The target is a Bosea protein annotated as containing a bifunctional DNA primase/polymerase N-terminal domain.

Target sequence: MTVLDHALDLALRGWPVFPANPAQKPDPFSKAPHLPKASAPGEKDGGHWLASADPGVIRGWWRRWPRALIGFPTGLRTQCVVIDLDPKDVPVEAMLAALTRFCGRLRYEDPETGEIVEPAFAFTQSGGLHLYFAWPTEAEFAEMERNLQRVGGIFKPTIGSPTDVFRRFLKAGEVGPELAHIDVRGEGGYVIAPPSVMVDGKAYSWAIPRGEILPPLPRRLRGVITGEFLTEAERQSRRAAARSQQRRGSSTEIADRRVKAAVDAAIGRALDMARTAAPGSRNRGVYDAAVWLGRIVRGGFLGRAEAESMLFANLPAGVPPTEPKIKHTISNGLDAPVPAFSPAELGPGRAA

Its binding site combines a helical surface with neighbouring strands and loops, and the design set against it is an 85-residue minibinder.

Starting design: MSKKIEALDLSKNPSPFQKKVIVTKKENGRYDIELWDQSKKNPKKAFLLFSAEGLTKADIIVELLKLIKEFNLKKKKILKILLML

Predicted complex (target, then binder):
């Protein structure tokens, strides 16, 4: 079977594909879609978003690009999440050993029926692995949302395409370098599907072909990806903060309302600081606001992604969201090494 | 009917013993794996280093890859076993 025949088979199974550039690194378009780019960042009108399951369209693409790779979008359109083990510093077998030590078996066994569901495994052209798991169900997304709310985070019901997902654990010294360079391909992402071949003859191959049914992400891996699973250092910090709050004698219900009011007020002041930053110091005003929201995030009262969105929505006049430096300014502020926000900073009985 | 896949001389390290893997595909679709340290001069002299039974296809792929790291095995030979599964 040709690469085109395999692309048509994926399409017959209901999964859209797109033609990708078979050029090898260091070509800047290596593995990129042959299709027009999106009109703007975040738009779904270009690139892999133009993937199709129409056999006439697919045949037309392979007539124009006979050596194209099979681009395979990840997320809802193909009902999968792919874990990408990219062996930059350590061999892929060491990465896989560490991953399974961390999250257990990759297969799923239904506890009621005993049914076994296996992930798909693909060897990449660079000697890595792609591990295919099911896109979460609505019930699983609801569980993720509840779990993230318990740890003070905010979760949107999707899995994106983050890189280096064990970074927090690596920086904390809680996992080894074998877990570096593990990326997720979910919504907005794509992978190259077997049996695609690069121009230099290096190929993608199935060890376990993609079937109709995939297992869920292992629970601990899912928790790392979504932020449900904290580092031990993060858990210890939250326990210390909770004990400090408890020792200040607040009644649970009245203290909860006061904490919410204090958090809402602190958020409002930070966003006002960004919005009203004076001309000539706008970048600094955004930075200072991000430092304050970062304290609230580390206090467990606000999700980092939500804080970032709030800052982008409240930029001062004359600072566009697309300004190249503003993302770095926000990121640097959110990550600034300052103490977590504590509601105890306001004290009981303080009047406006 | 069970089907056996064997691979010899798997160790990167020079030795009078060789690493030998036996993979058995059982009738129920599950796999057993054994890793032996076998004398090159006297094949009857062999010692079991690792075994696992009742593995699914995903399980045995994971175990074979782990053995590469743990026992410093020749990766190309283990990958060849994976293609025969």
């Amino acid at each position: 079977m040709t690469v085109l025949d395999h692309a048509l088979d994926l399409a017959l199974r209901g999964w859209p594909v797109f033609p990708a550039n078979p050029a090898q690194k260091p070509d800047p378009f290596s593995k990129a879609p042959h299709l027009p780019k999106a009109s703007a960042p975040g738009e779904k009108d270009g690139g892999h978003w133009l993937a199709s399951a129409d056999p006439g369209v697919i045949r037309g693409w392979w007539r124009r690009w006979p050596r194209a790779l099979i681009g395979f979008p990840t997320g809802l359109r193909t009902q999968c999440v792919v874990i990408d083990l990219d062996p930059k510093d350590v061999p892929v077998e060491a990465m896989l050993a560490a991953l399974t030590r961390f999250c257990g078996r990759l297969r799923y066994e239904d506890p009621e029926t005993g049914e076994i569901v296996e992930p798909a495994f693909a060897f990449t052209q660079s000697g890595g692995l792609h591990l295919y798991f099911a896109w979460p169900t609505e019930a699983e997304f609801a569980e993720m949302e509840r779990n993230l709310q318990r740890v003070g985070g905010i979760f949107k019901p999707t899995i994106g395409s983050p890189t280096d997902v064990f970074r927090r654990f690596l920086k904390a010294g809680e996992v080894g370098p074998e877990l570096a360079h593990i990326d997720v391909r979910g919504e907005g992402g794509y992978v190259i599907a077997p049996p695609s071949v690069m121009v230099d003859g290096k190929a993608y191959s199935w060890a376990i072909p993609r079937g109709e049914i995939l297992p869920p992400l292992p629970r601990r891996l899912r928790g790392v990806i979504t932020g449900e699973f904290l580092t031990e250092a993060e858990r210890q910090s939250r326990r210390a903060a909770a004990r400090s709050q408890q020792r200040r004698g607040s009644s649970t219900e009245i203290a909860d309302r006061r904490v919410k009011a204090a958090v809402d007020a602190a958020i409002g002041r930070a966003l006002d600081m960004a919005r009203t930053a004076a001309p000539g110091s706008r970048n600094r005003g955004v930075y200072d606001a991000a430092v304050w929201l970062g304290r609230i995030v580390r206090g467990g009262f606000l999700g980092r992604a939500e804080a970032e969105s709030m800052l982008f929505a409240n930029l001062p006049a004359g600072v566009p969201p697309t300004e190249p430096k503003i993302k770095h300014t926000i990121s640097n502020g959110l990550d600034a090494p300052v103490p977590a926000f504590s509601p105890a900073e306001l004290g009981p009985g303080r009047a406006a | 009917m069970s089907k056996k896949i064997e691979a010899l001389d798997l160790s990167k390290n020079p030795s009078p013993f060789q690493k030998k893997v036996i993979v058995t595909k059982k009738e129920n679709g599950r796999y057993d794996i054994e890793l032996w340290d076998q004398s090159k001069k006297n094949p009857k002299k062999a010692f079991l280093l690792f075994s696992a039974e009742g593995l699914t296809k995903a399980d045995i792929i994971v175990e074979l890859l782990k053995l590469i790291k743990e026992f410093n095995l020749k990766k190309k030979k283990i990958l060849k076993i994976l293609l025969m599964l």

On the target, Glu93, Ala94, Leu96, Ala97 and Thr100 line the helical side of the site. Phe121, Phe123, Ala207 and Ile208 form a hydrophobic patch on the strands, and loops supply the charged Arg107 and Glu118. The binder meets this surface with its first helix, the loop just before it and part of its second helix.

Every structure and every effect on binding described here is computed, not measured. Each variant adds one binder mutation to the current lead, which at first is the starting design.

## Variant 1: p.Asn72Asp

With p.Asn72Asp, predicted binding is far weaker, and the lead is unchanged. Binder Asn72 sits in a loop with no consistent target contact, yet the aspartate variant cannot be placed reliably on the target. Contacts do not explain this, though the new negative charge may disturb the loop between the binder's helices.

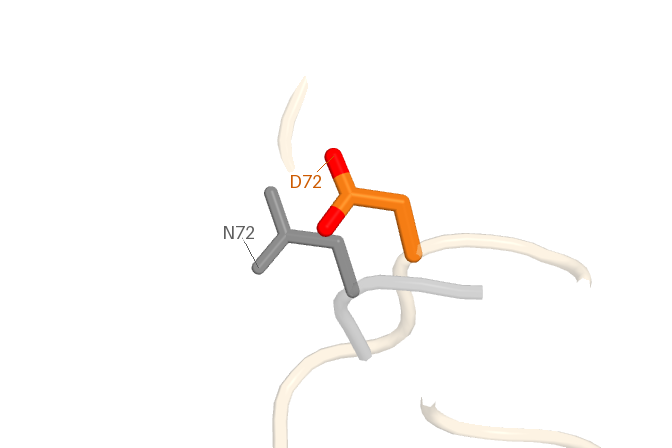
Binder mutation p.Asn72Asp, with the old side chain gray and the new one orange; target residues, blue in other close-ups, are too distant to be drawn. Each close-up shows one of several predicted models, with close polar atoms joined by dashes; the description keeps to bonds found in a majority of the models.

## Variant 2: p.Lys66Ile

The p.Lys66Ile variant ranks higher and becomes the current lead. In the binder's first helix, Lys66 rests against target Ala97 and hydrogen-bonds to target Thr100. Isoleucine keeps the Ala97 contact and gives up the bond, which suggests that a compact nonpolar side chain is worth more here than that polar link.

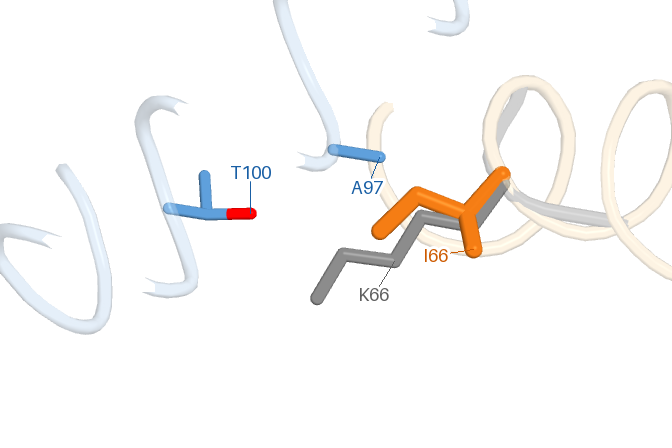
Binder mutation p.Lys66Ile beside target Ala97 and Thr100.

## Variant 3: p.Lys57Val

Predicted binding is essentially unchanged by p.Lys57Val, which is not kept. At the start of the binder's first helix, both residues touch target Ile208 and hydrogen-bond to target Glu118. That bond comes from the backbone, which probably explains why the side chain can change.

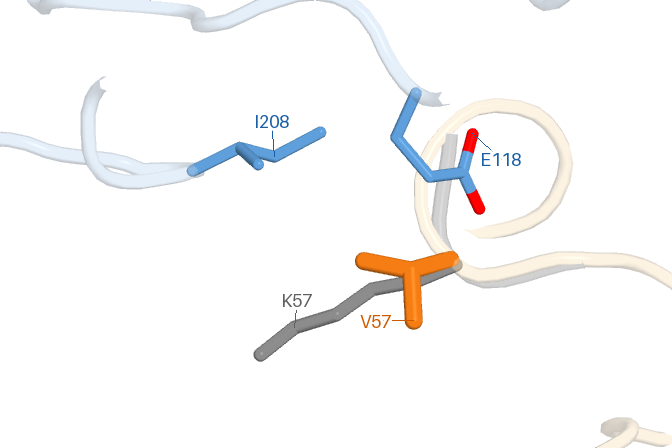
Binder mutation p.Lys57Val with target Glu118 and Ile208.

## Variant 4: p.Thr56Val

The mutation p.Thr56Val is predicted to destabilize the complex severely and is dropped. In the loop before the first helix, binder Thr56 lies against target Arg107 and Ile116 and hydrogen-bonds to target Glu118. Valine has nearly the same shape but no hydroxyl, and it yields no dependable binding mode. The hydroxyl therefore seems important.

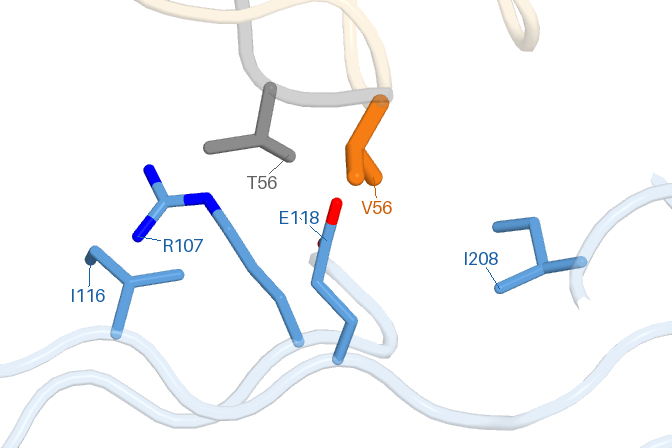
Binder mutation p.Thr56Val, overlaid on the earlier pose, with target Arg107, Ile116, Glu118 and Ile208.

## Variant 5: p.Lys69Arg

By the score, p.Lys69Arg is inferior, so the lead stands. Binder Lys69, late in the first helix, contacts target Ala94. Arginine retains this contact and adds a salt bridge to target Glu178, so the contacts leave the decline unexplained. An extra charge pair does not guarantee a better prediction.

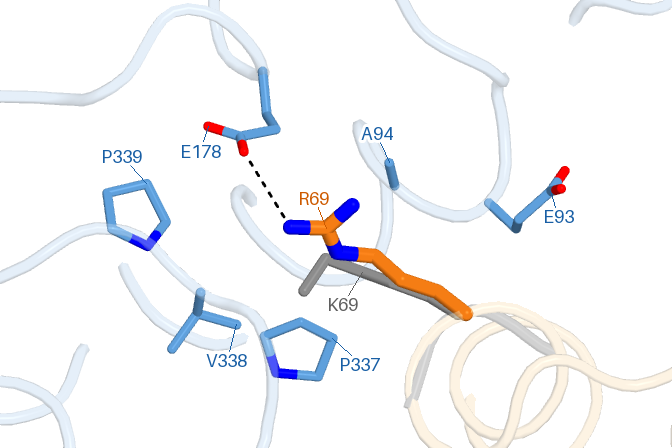
Binder mutation p.Lys69Arg among target residues including Glu93, Ala94 and Glu178.

## Variant 6: p.Lys69Leu

At the same position, p.Lys69Leu ranks far lower and is discarded. Where lysine reaches target Ala94, leucine leaves the binder without a trustworthy placement. Greater hydrophobicity alone is apparently not enough here, and the shorter, branched side chain may fit poorly.

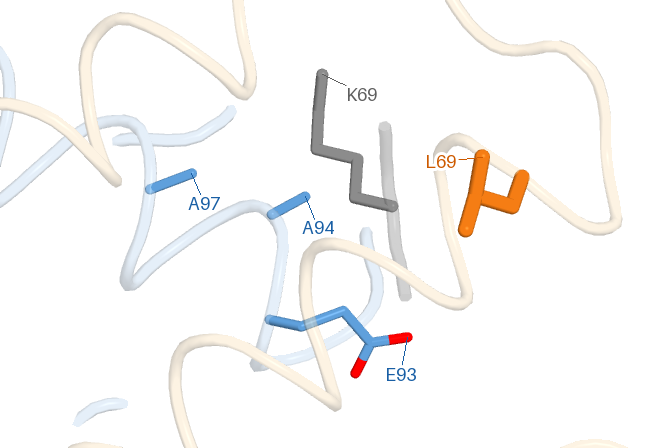
Binder mutation p.Lys69Leu, overlaid on the earlier pose, with target Glu93, Ala94 and Ala97.

## Variant 7: p.Leu83Ala

The p.Leu83Ala variant is predicted to bind more tightly, so the current lead now carries p.Lys66Ile/p.Leu83Ala. Neither leucine nor alanine makes a lasting target contact from this position in the binder's second helix. The gain is presumably indirect, perhaps reflecting how that helix settles with a smaller side chain.

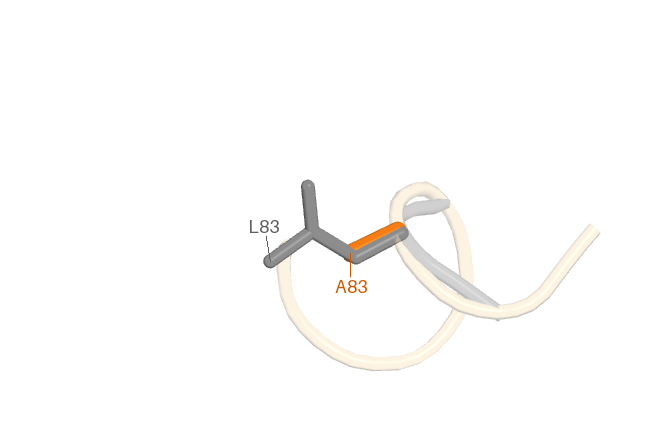
Binder mutation p.Leu83Ala, with no target residue near enough to draw.

## Variant 8: p.Ile68Phe

Predicted binding is much weaker with p.Ile68Phe, and the lead keeps isoleucine. Binder Ile68, in the first helix, leans on target Glu93, whereas the phenylalanine variant finds no convincing bound arrangement. The rigid ring may be too bulky for this space.

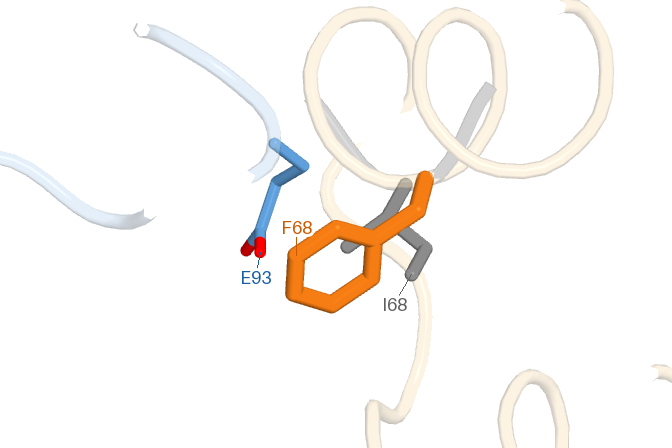
Binder mutation p.Ile68Phe, overlaid on the earlier pose, next to target Glu93.

## Variant 9: p.Ala58Phe

The p.Ala58Phe variant ranks about level with the current lead and is not carried forward. Binder Ala58, early in the first helix, touches target Pro119 and bonds through its backbone to target Glu118. Phenylalanine preserves both interactions and adds packing against target Leu106, Glu118, Phe121, Leu131 and Ile208, while binder Leu65 gains contact with target Phe121.

Changes nearby may cancel these gains. Binder Lys57 loses its backbone bond to target Glu118, and binder Val62 parts from target Phe121. Binder Asp59 loses its packing against target Arg105 and now lies near the like-charged Glu118.

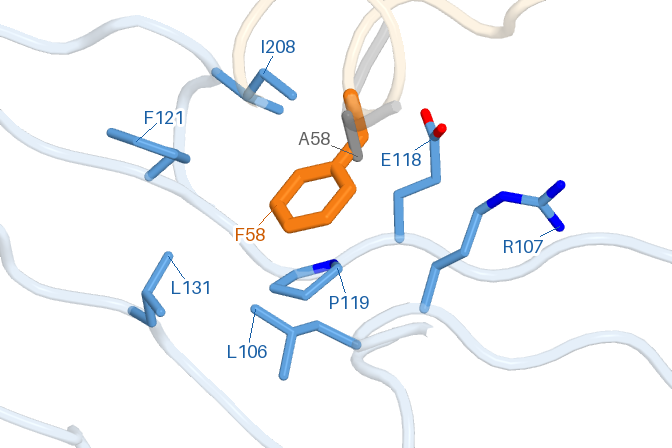
Binder mutation p.Ala58Phe among target residues including Leu106, Glu118, Pro119, Phe121, Leu131 and Ile208.

## Variant 10: p.Leu48Ile

The score hardly moves with p.Leu48Ile, leaving the lead as it is. Binder position 48 lies on the fourth strand, where neither isomer engages the target consistently, so a change in branching plausibly matters little.

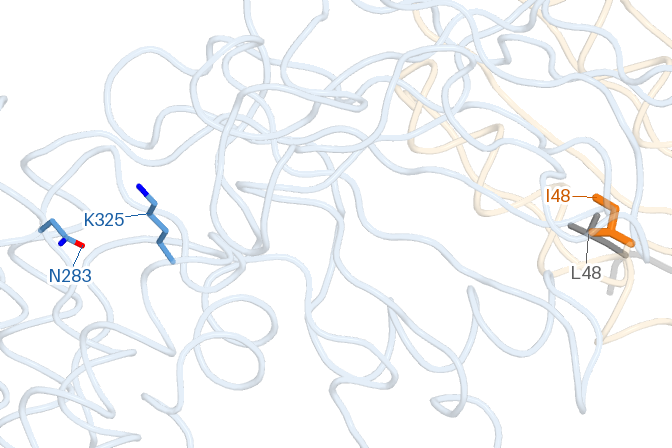
Binder mutation p.Leu48Ile with target Asn283 and Lys325.

## Variant 11: p.Leu48Glu

With p.Leu48Glu, predicted binding stays about the same, and leucine is retained. Glutamate, like leucine, forms no persistent target contact. Tolerance of both a conservative swap and a new charge suggests that this binder position contributes little to the interface.

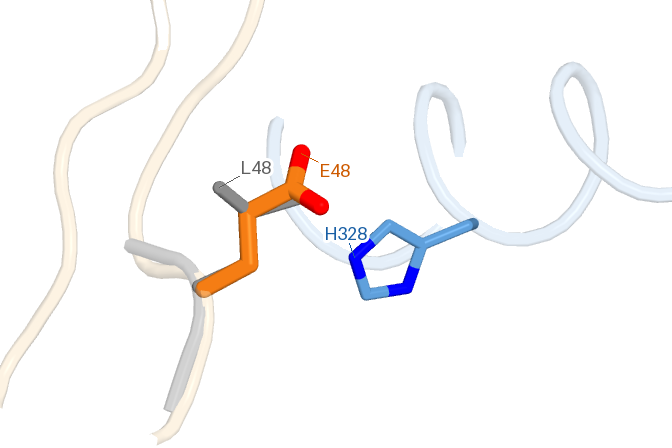
Binder mutation p.Leu48Glu with target His328.

## Variant 12: p.Lys75Val

The p.Lys75Val variant is far inferior by the score and is set aside. From the second helix, binder Lys75 lies against target Glu93 and forms a salt bridge with it. With valine, the model cannot settle on a reliable complex. Losing lysine's charge and reach is a likely cause, and valine's weak helix preference may contribute.

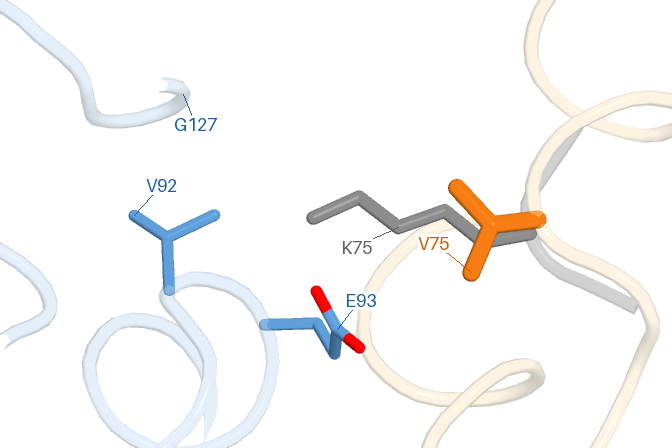
Binder mutation p.Lys75Val, overlaid on the earlier pose, with target Val92, Glu93 and Gly127.

## Variant 13: p.Arg30Tyr

The mutation p.Arg30Tyr has no appreciable effect on predicted binding and is not adopted. On the binder's third strand, both arginine and tyrosine only graze target Ile116, probably too lightly for their different chemistry to count.

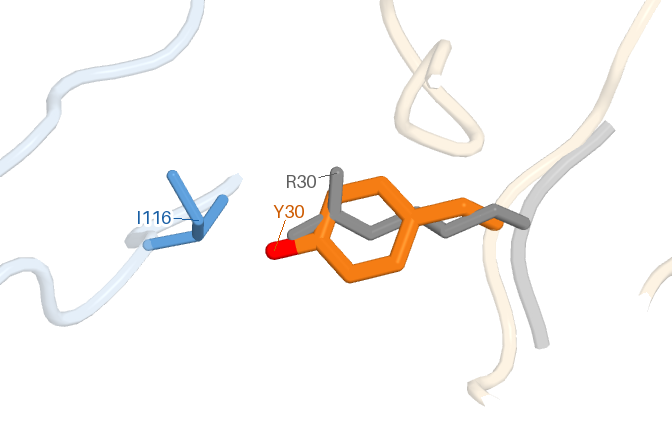
Binder mutation p.Arg30Tyr near target Ile116.

## Variant 14: p.Ile61Met

The p.Ile61Met variant is predicted to bind far more weakly, so the lead holds. Binder Ile61, in the first helix, sits on target Phe121, Ala207 and Ile208. Methionine keeps these partners and also reaches target Phe123. However, binder Leu82 loses its own contact with that ring, and binder Asp59 no longer packs against target Arg105. The longer, more flexible chain may unsettle a fit that isoleucine supports.

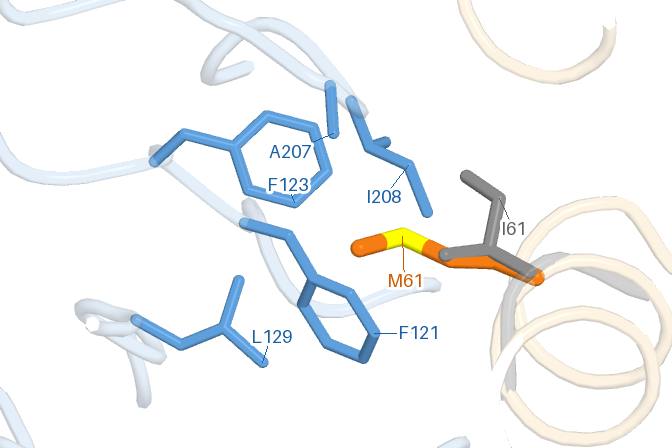
Binder mutation p.Ile61Met with target Phe121, Phe123, Leu129, Ala207 and Ile208.

## Variant 15: p.Lys75His

The mutation p.Lys75His is predicted to destabilize the complex greatly and is left out. Lysine pairs with target Glu93, whereas the histidine variant has no credible docked position. Histidine is shorter and mostly uncharged at neutral pH, so this result and the valine one both point to a need for a long, positive side chain.

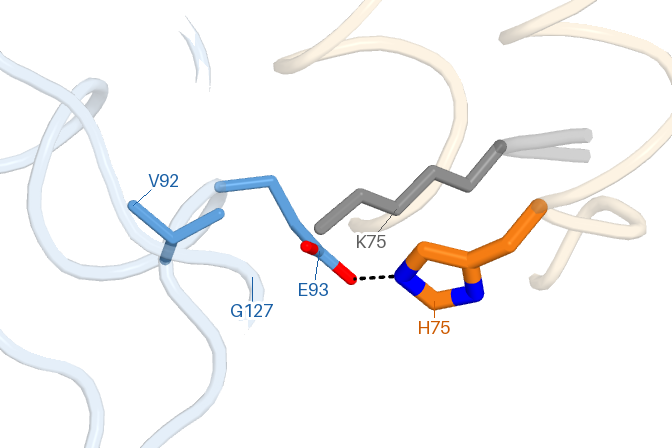
Binder mutation p.Lys75His with target Val92, Glu93 and Gly127.

## Variant 16: p.Lys69Tyr

With p.Lys69Tyr, predicted binding is far stronger, and the variant becomes the current lead. Lysine touches only target Ala94, while tyrosine spreads across target Pro91, Glu93 and Ala94. Elsewhere, binder Ala58 gains contact with target Phe121, and binder Glu70 forms a salt bridge with target Arg101. Binder Lys75 loses its packing against target Glu93 but keeps the salt bridge.

Since arginine and leucine both rank below lysine, the benefit probably comes from tyrosine's broad, flat ring more than from length or hydrophobicity alone.

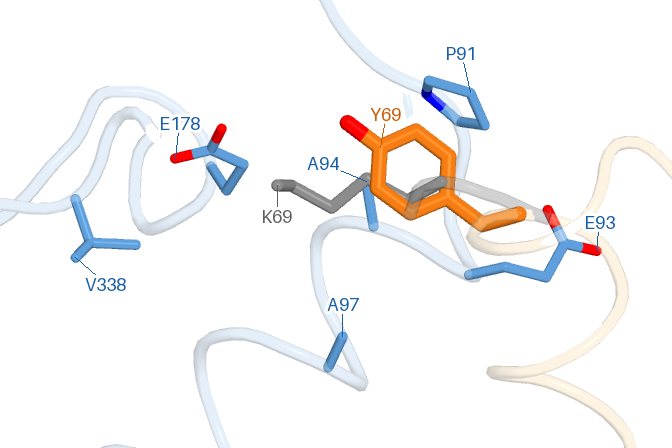
Binder mutation p.Lys69Tyr among target residues including Pro91, Glu93, Ala94 and Ala97.

## The final design and what the target favors

The best design overall carries p.Lys66Ile/p.Lys69Tyr/p.Leu83Ala. It ranks far higher than the start, and its interface is predicted with confidence.

Final design: MSKKIEALDLSKNPSPFQKKVIVTKKENGRYDIELWDQSKKNPKKAFLLFSAEGLTKADIIVELLILIYEFNLKKKKILKILAML

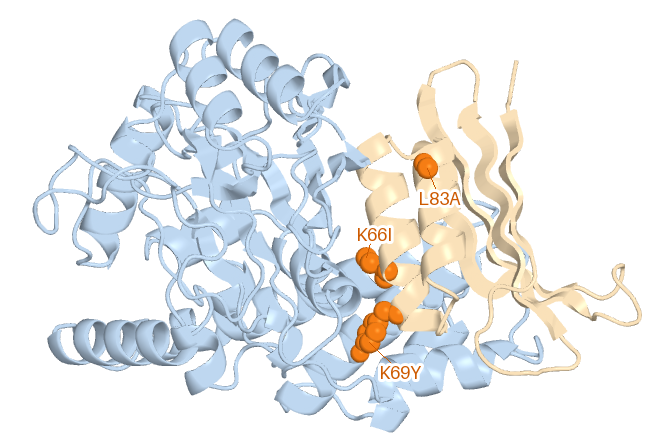
The whole final complex, with the target pale blue, the binder pale orange and side chains that differ from the start as orange spheres.

At the target's charged loops, the predictions favor a hydroxyl-bearing threonine at binder position 56, which joins the backbone of binder residues 57 and 58 in bonding to target Glu118. Binder Asp59 pairs with target Arg105 and Arg107, and binder Glu63 with Arg105, although neither acid is tested by mutation.

In the hydrophobic centre, isoleucine is strongly preferred to methionine at binder position 61. Binder Val62, Leu65, Leu79 and Leu82, also untested, complete the nonpolar cover over target Leu96, Phe121 and Phe123. Along the target's helical side, the predictions favor a binder with nonpolar isoleucine at 66 and 68, aromatic tyrosine at 69 and positively charged lysine at 75 to meet target Glu93.

Away from direct contact, the favored binder residues are asparagine at 72 and alanine at 83. Binder positions 30, 48, 57 and 58 accept the substitutions tried without benefit. The predictions argue against removing the hydroxyl at 56, lengthening 61, enlarging 68, placing leucine or arginine at 69, making 72 acidic or giving up the charge at 75.